# Binder substitutions against NADPH-dependent 7-cyano-7-deazaguanine reductase

The target is bacterial NADPH-dependent 7-cyano-7-deazaguanine reductase.

Target sequence: MPTQPSRDLQTFPNPKPGRPFEIAMECPEFTCVCPMTGQPDFATIRLRYVPAERCVELKSLKLYLWSFRDEGTFHEAVTNRICDDLVAALAPRWIEVVGDFAVRGGIHTVVTARHGERPAGV

Starting minibinder: RSWLEELGELLEKYGKENVDVKFLYLIHKWLYREAKKAGGDDVPPSVFSKWEVKIILRIFERVEFFIEDPRDRRLYRRLKRRFRRRFAPVLR

Predicted complex (target, then binder):
């Protein structure tokens, strides 16, 4: 069966809104392409967030991340784009998106984007 | 006719709506271009790291489930083995 990527992030209600907790996700199959050369860029996307009212649905997150596979984008741009899109979908108390990119030209690039303020004790 | 050309033709039959098939098609196109720059039918194994090869192989495994025609599936398995053999030095 064909599967299409989507930029539409699905969410569901936070099951414990009265107690702050962190969700951590590791997405090791992220790819996009270098806008200058067309070479595939591989990354692990690490997501950590403290939900407010909504949590992200995992299948939609997978398809969202896969929507970048044929997009020419810089490491810095795509990591911040993912952070911004997740903020728009979730309005989390705090979020961190880390793009940990494969070595290219002898340089290992890790991009960290953050939004909000991490609650104490989480 | 190179194994990359065979892979591309096979994936084109299955590829329009499946994200993994589209990805392997993009990979095959890039590998083909790189092989032609080197004047041959193959690329150096070092074009991908060990980690990258492992991800591509996992995607090869998932795509196999979508190849319904038995003849196409036999060809696909042969091409998957060819990719694995080419990049075996990197996996060590």
């Amino acid at each position: 069966m064909p599967t299409q990527p989507s930029r539409d992030l699905q969410t569901f209600p936070n099951p414990k809104p009265g107690r702050p907790f962190e969700i951590a996700m590791e997405c090791p199959e992220f790819t996009c392409v270098c806008p200058m050369t067309g070479q595939p860029d591989f990354a692990t996307i690490r997501l950590r967030y403290v939900p407010a009212e909504r949590c992200v649905e995992l299948k939609s997150l997978k398809l969202y991340l896969w929507s970048f596979r044929d997009e020419g984008t810089f490491h810095e741009a795509v990591t911040n784009r993912i952070c911004d899109d997740l903020v728009a979908a979730l309005a989390p108390r705090w979020i961190e998106v880390v793009g940990d990119f494969a070595v290219r030209g002898g340089i290992h690039t890790v991009v960290t984007a953050r939004h909000g303020e991490r609650p104490a004790g989480v | 006719r190179s194994w990359l050309e065979e892979l591309g033709e096979l994936l084109e039959k299955y590829g329009k709506e499946n994200v993994d098939v589209k990805f392997l098609y993009l990979i095959h196109k890039w590998l083909y271009r790189e092989a032609k720059k080197a004047g041959g039918d193959d690329v150096p194994p070092s074009v991908f790291s060990k980690w990258e090869v492992k991800i591509i192989l996992r995607i090869f495994e998932r795509v196999e489930f979508f190849i319904e025609d038995p003849r196409d599936r036999r060809l696909y398995r042969r091409l998957k083995r060819r990719f694995r053999r080419r990049f075996a030095p990197v996996l060590r």

All structures and binding outcomes here are computational predictions, and none has been measured.

## Design 1

Q: Does Val19Ile turn the starting design into a better or a worse predicted binder?

A: Neither; it stays comparable. In the binder's second helix, both residues share a backbone hydrogen bond with target Thr3 and touch Pro5 and Trp66. The larger isoleucine trades packing against target Gln4 for Thr3 and Arg69, apparently an even exchange. The starting design remains the incumbent, the best so far.

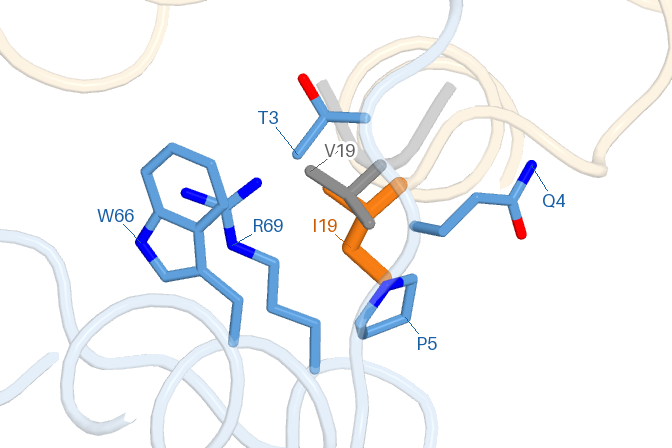
Val19Ile beside target Thr3, Gln4, Pro5, Trp66 and Arg69, with the old side chain gray, the new one orange and target residues blue. Here and below, any dashes link polar atoms that lie close in one sampled model; only those that persist from model to model count as bonds in the text.

## Design 2

Q: How is predicted binding affected by Glu52Trp?

A: Very negatively. Glu52, in the binder's third helix, rests against target Phe42 and Ala102 and forms a salt bridge with Arg104. Tryptophan removes the charge and adds a bulky ring that may not fit, though the variant cannot be placed reliably enough to tell.

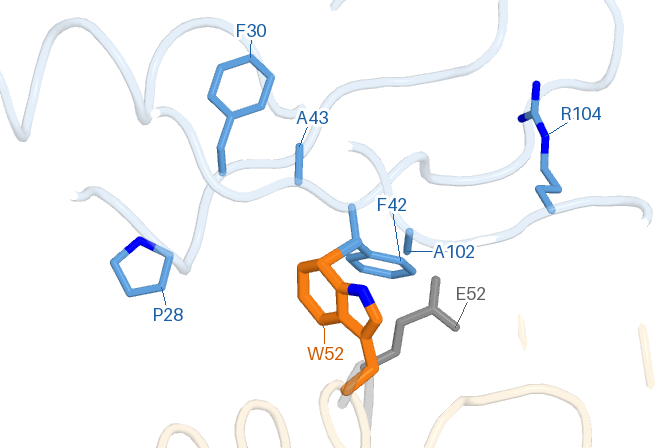
Glu52Trp near target Phe42, Ala102 and Arg104.

## Design 3

Q: Would you expect Ile27Tyr to loosen the binder's hold on the target?

A: Yes, the predicted hold loosens. Ile27, in the binder's second helix, makes a nonpolar contact with target Pro40. Where tyrosine would sit is uncertain, but its long, hydroxyl-tipped ring may suit this spot less well than a compact aliphatic group.

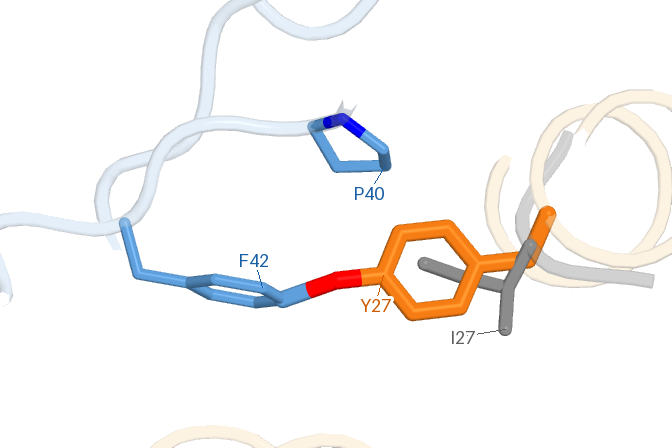
Ile27Tyr beside target Pro40 and Phe42.

## Design 4

Q: Can you assess whether Phe23Tyr + Arg33Lys makes a better or a worse binder?

A: A worse one, by prediction. In the incumbent's second helix, Phe23 lies against target Thr31, Phe42 and Arg69, while binder Arg33 donates a hydrogen bond to the backbone of target Thr37. Both substitutions are conservative, yet the pair yields no dependable bound structure, and this design cannot apportion the blame.

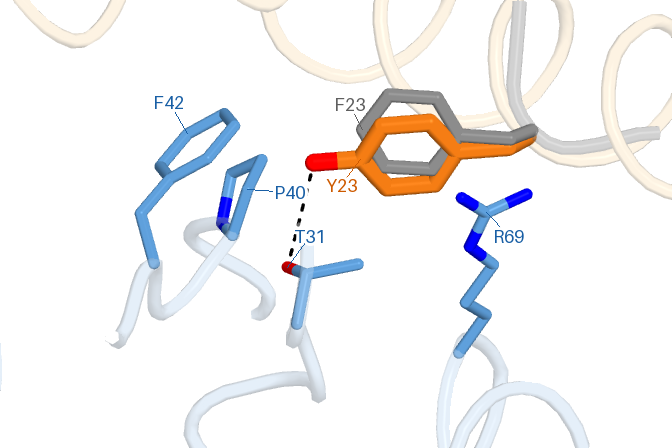
Phe23Tyr among target Thr31, Pro40, Phe42 and Arg69.

## Design 5

Q: How does Leu4Ile + Leu26Lys affect computed binding?

A: Very positively. Binder position 4, in the first helix, has no lasting target contact before or after. In the second helix, Leu26 only packs against target Val33, Pro40 and Asp70, whereas lysine forms a salt bridge with Asp70 and a hydrogen bond to its backbone. Elsewhere, binder Asn18 gains a hydrogen bond to target Gln4, and binder Arg62 loses its salt bridge to target Glu29.

Giving the aspartate a positive partner is the likely benefit, although the substitutions are not separated here. Both pass into the new incumbent.

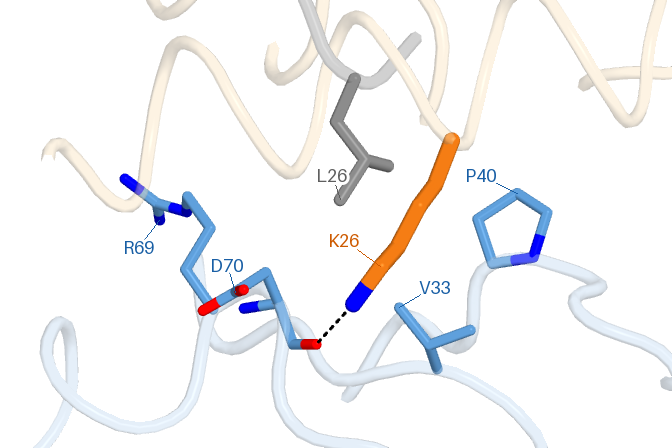
Leu26Lys with target Val33, Pro40, Arg69 and Asp70.

## Design 6

Q: Would you expect Lys26Asn + Trp51Val to weaken the incumbent's grip?

A: Yes, the modelled grip weakens greatly. The binder's short, neutral Asn26 only grazes target Asp70, losing the salt bridge and backbone hydrogen bond. In the binder's third helix, Trp51 hydrogen-bonds to the backbone of target Pro28 and covers Phe42, Ala43 and Ala102, while valine keeps no regular contact. Either loss could contribute.

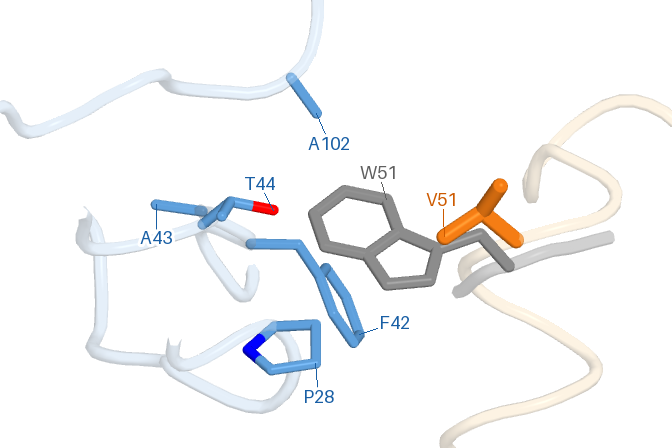
Trp51Val near target Pro28, Phe42, Ala43 and Ala102.

## Design 7

Q: Is the binder predicted to be better or worse with Lys26Leu + Trp51Glu?

A: Much worse. Binder Leu26 touches target Val33 but cannot reproduce lysine's polar bonds to Asp70. Binder Glu51 gives up the tryptophan's contacts and finds no stable partner. Two parts of the interface change together, so their shares of the decline are unknown.

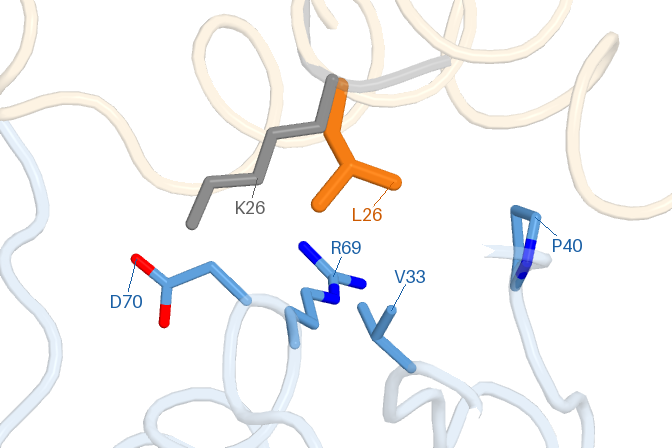
Lys26Leu near target Val33 and Asp70, with the old binder laid onto the new pose.

## Design 8

Q: How is modelled binding affected by Phe23Asp?

A: Negatively, by a wide margin. The incumbent's Phe23 is surrounded by target Thr31, Val33, Pro40, Phe42, Arg69 and Asp70. The variant has no trustworthy placement, but aspartate would plausibly leave this space underfilled and bring a negative charge close to target Asp70.

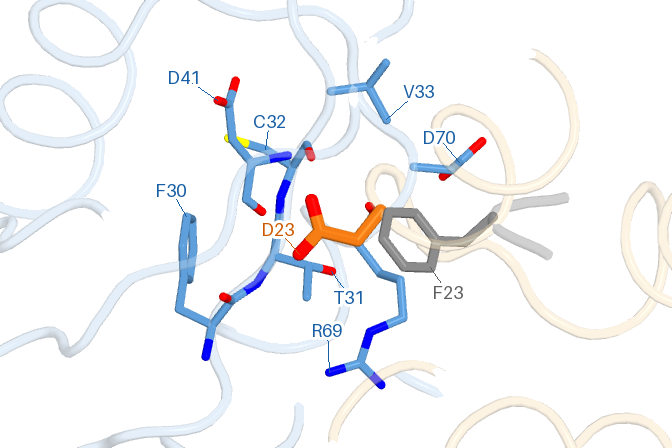
Phe23Asp near target Thr31, Val33, Arg69 and Asp70, with the variant laid onto the earlier design's pose.

## Design 9

Q: Would you expect Glu52Val to loosen the binder's hold?

A: Yes, the computed hold loosens sharply. In this incumbent, Glu52 simply leans on target Phe42, and the valine variant's position is unresolved. That contact hardly explains so large a drop. Both tryptophan and valine remove a carboxylate, so the charge or polarity may matter.

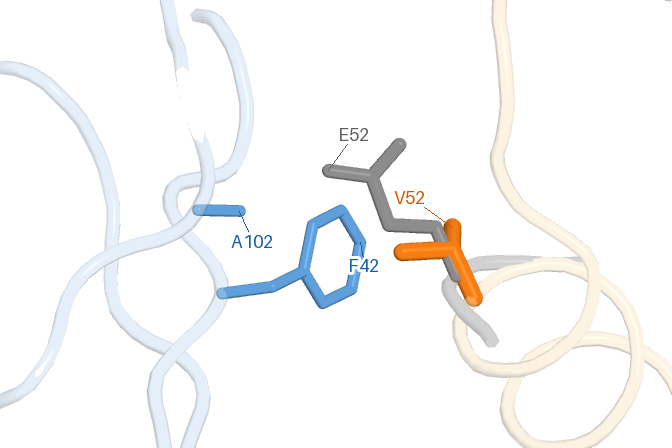
Glu52Val beside target Phe42 and Ala102.

## Design 10

Q: Does Trp51Glu + Ile55Leu give a better or a worse binder?

A: A far worse one, as modelled. The binder loses the indole that meets target Pro28, Phe42, Ala43 and Ala102. A helical turn away, leucine changes the branching of a side chain resting on target Glu29 and Phe42. No reliable complex emerges, and neither substitution can be singled out.

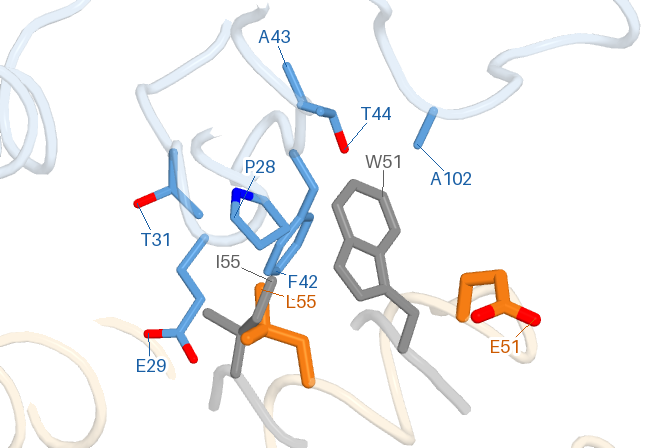
Trp51Glu + Ile55Leu with target Pro28, Glu29, Phe42, Ala43 and Ala102.

## Design 11

Q: How does predicted binding respond to Lys22Arg?

A: Positively. From the binder's second helix, either residue lies against target Asp70 and forms a salt bridge with it. Nearby, binder Asp20 gains packing and a hydrogen bond with target Trp66, and binder Val19 exchanges target Asp70 for Trp66. Arginine's broad guanidinium group may preserve the charge pair while letting the helix settle more favorably. Arg22 joins the incumbent.

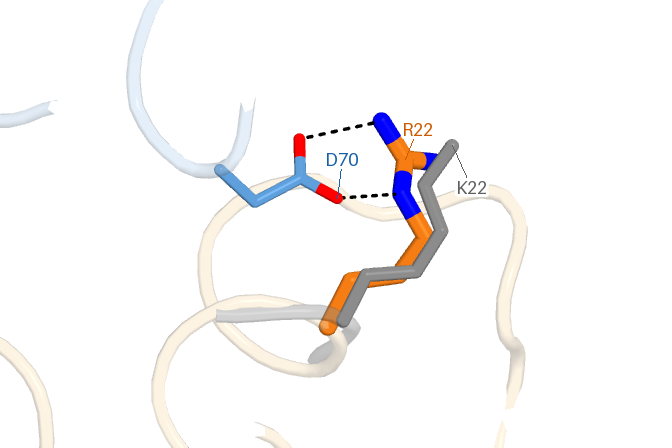
Lys22Arg beside target Asp70.

## Design 12

Q: Should Lys26Leu be expected to slacken the binder's grip?

A: Yes, the predicted grip slackens greatly. Leucine still touches target Asp70, but the salt bridge and backbone hydrogen bond disappear, as do binder Asp20's contacts with target Trp66. Because binder Ile4 stays in place, this reversal isolates position 26 and supports lysine as the main source of the gain in Design 5.

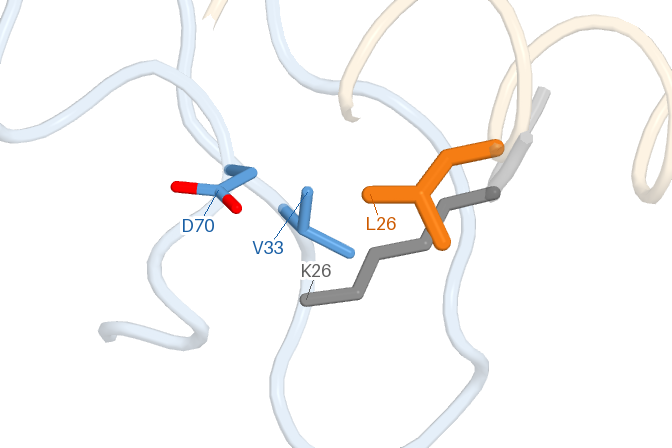
Lys26Leu with target Val33 and Asp70.

## Design 13

Q: Would you judge the binder better or worse with Trp51Thr?

A: Far worse, in the prediction. Threonine is probably too short to span the target's Pro28 backbone, Phe42, Ala43 and Ala102 as tryptophan does, and its beta-branching is generally unfavorable in a helix. Without a credible bound structure, the cause remains open.

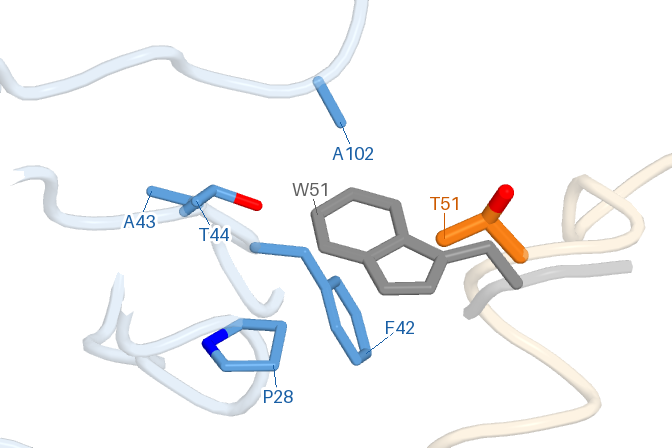
Trp51Thr near target Pro28, Phe42, Ala43 and Ala102.

## Design 14

Q: How is computed binding affected by Val19Lys?

A: Very negatively. Binder Val19 nestles against target Pro5, Trp66 and Arg69. Lysine keeps Pro5 but leaves the others, hydrogen-bonding to the backbone of target Ser67 and forming a salt bridge with Asp70. Meanwhile, binder Lys26 loses its own bridge to that aspartate. The added charge seems to compete for an occupied partner while sacrificing nonpolar packing.

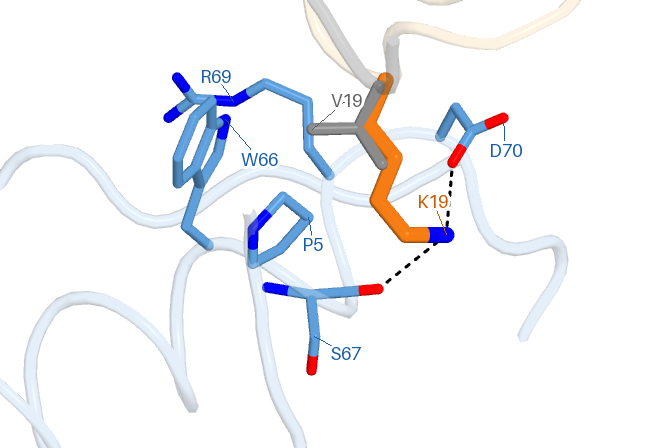
Val19Lys among target Pro5, Trp66, Ser67, Arg69 and Asp70.

## Design 15

Q: Would you expect Trp51Gln to loosen the hold on the target?

A: No, the predicted hold is about unchanged, and the incumbent keeps Trp51. Glutamine makes no persistent target contact, so the contacts do not explain why it is tolerated. Lost indole packing alone therefore cannot account for threonine's result. Perhaps glutamine, which is neutral and comfortable in helices, better preserves the binder's local structure.

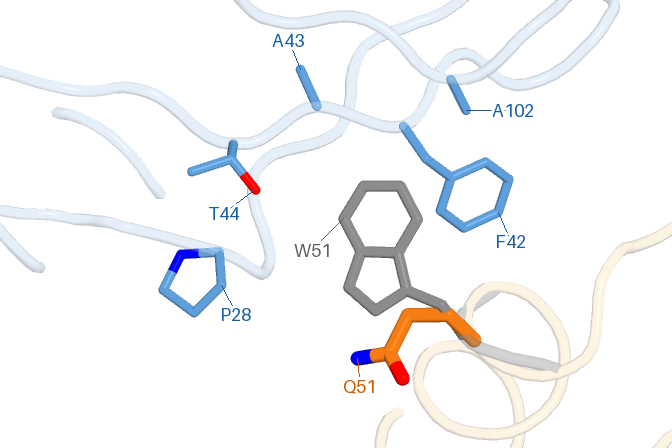
Trp51Gln near target Pro28, Phe42, Ala43 and Ala102.

## Design 16

Q: Does Phe23Tyr alone turn the incumbent into a better or a worse binder?

A: A better predicted binder. The ring still meets target Thr31, Val33 and Arg69, and it adds a hydrogen bond to Thr31 while giving up Pro40 and Asp70. Binder Ile55 also reaches target Thr31, and binder Arg62 bonds to the backbone of target Thr3. The hydroxyl probably helps by adding a polar link to aromatic packing. Tyr23 is carried forward.

This casts suspicion on Arg33Lys in Design 4, although the binder has also changed elsewhere since then.

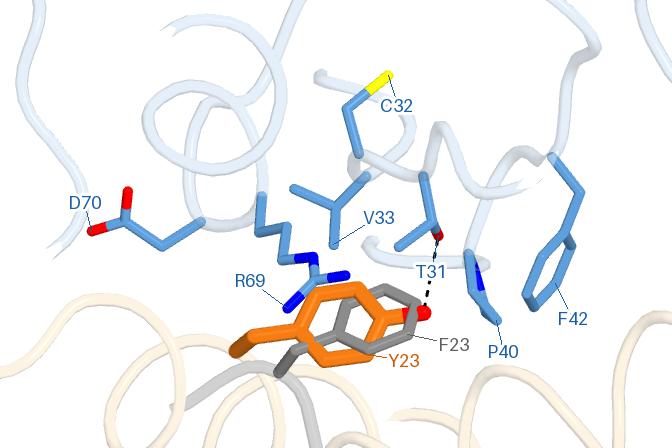
Phe23Tyr with target Thr31, Val33, Pro40, Arg69 and Asp70.

## Design 17

Q: How does Trp30Tyr affect modelled binding?

A: Negatively. Trp30, in the binder's second helix, lies across target Gly38, Gln39 and Pro40. Tyrosine retains Gln39 and Pro40 but misses Gly38, and binder Ile55 loses touch with target Thr31. The smaller ring appears to cover this stretch less fully.

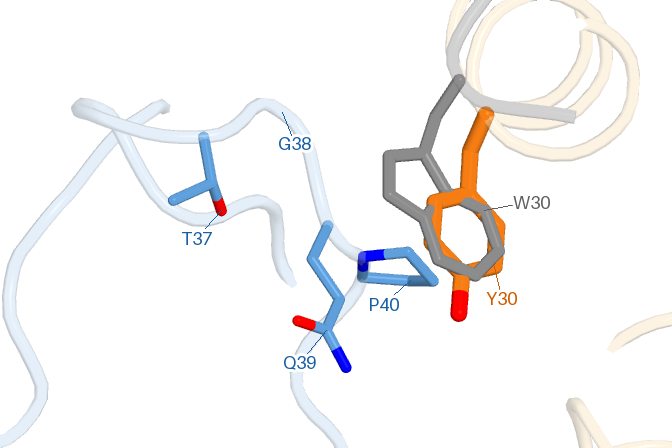
Trp30Tyr beside target Thr37, Gly38, Gln39 and Pro40.

## Design 18

Q: Do you expect Ile27Arg + Arg62Leu to weaken the binder's hold?

A: Yes, the computed hold is much weaker. Binder position 27 puts a charge where isoleucine meets target Pro40. In the third helix, replacing binder Arg62, which touches target Trp66, removes a like charge near target Arg69 but also the group that bonds to Thr3's backbone. The variant's arrangement is uncertain, and either substitution could be responsible.

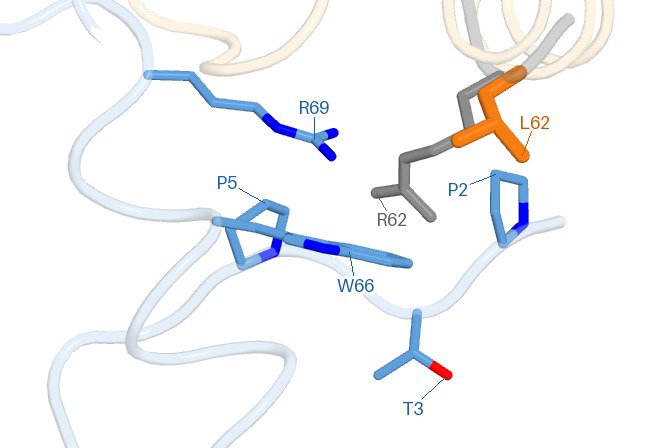
Arg62Leu near target Thr3, Trp66 and Arg69, with the variant laid onto the earlier design's pose.

## Design 19

Q: Can you assess whether Trp30Phe makes a better or a worse binder?

A: A much worse one, by prediction. Phenylalanine offers less surface than tryptophan to target Gly38, Gln39 and Pro40, and the variant cannot be positioned with confidence. Both smaller rings fall short, suggesting that the indole's breadth matters. The contacts do not show why phenylalanine costs more than tyrosine.

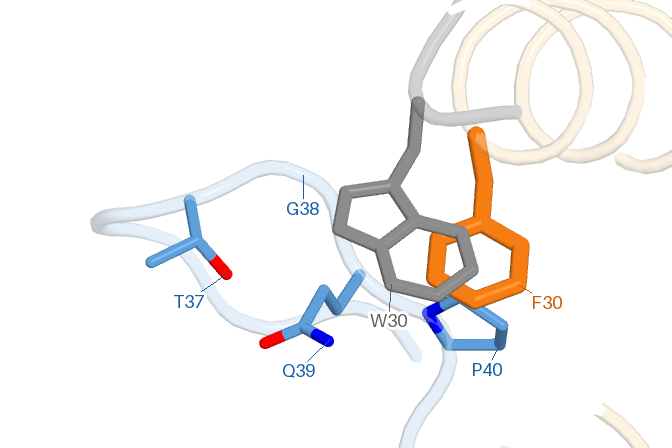
Trp30Phe beside target Thr37, Gly38, Gln39 and Pro40.

## What the target wants from a binder

The best overall is Design 16, which carries Leu4Ile + Lys22Arg + Phe23Tyr + Leu26Lys. It has a confidently modelled interface and is predicted to bind far better than the starting design.

Final sequence: RSWIEELGELLEKYGKENVDVRYLYKIHKWLYREAKKAGGDDVPPSVFSKWEVKIILRIFERVEFFIEDPRDRRLYRRLKRRFRRRFAPVLR

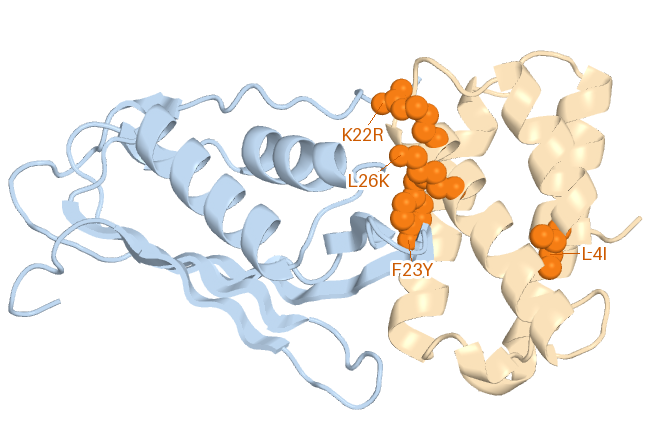
The final complex, with the target pale blue, the binder pale orange and side chains that differ from the start as orange spheres.

Along the binder's second helix, the predictions favor long, positive side chains facing target Asp70: arginine at 22 and lysine at 26. They favor an aromatic ring at 23, preferably tyrosine bonding to target Thr31, and tryptophan at 30 over target Gly38 to Pro40. Compact nonpolar residues suit binder positions 19 and 27.

In the third helix, they favor keeping Glu52, which joins binder Trp51, Ile55 and Ile56 around target Phe42. Glutamine is a comparable alternative at 51. Binder Arg33, Ile55 and Arg62 change only in paired substitutions, so their individual requirements remain uncertain.

The predictions disfavor lysine at binder position 19, aspartate at 23, leucine at 26, tyrosine at 27, smaller rings at 30, threonine at 51 and hydrophobic replacements at 52.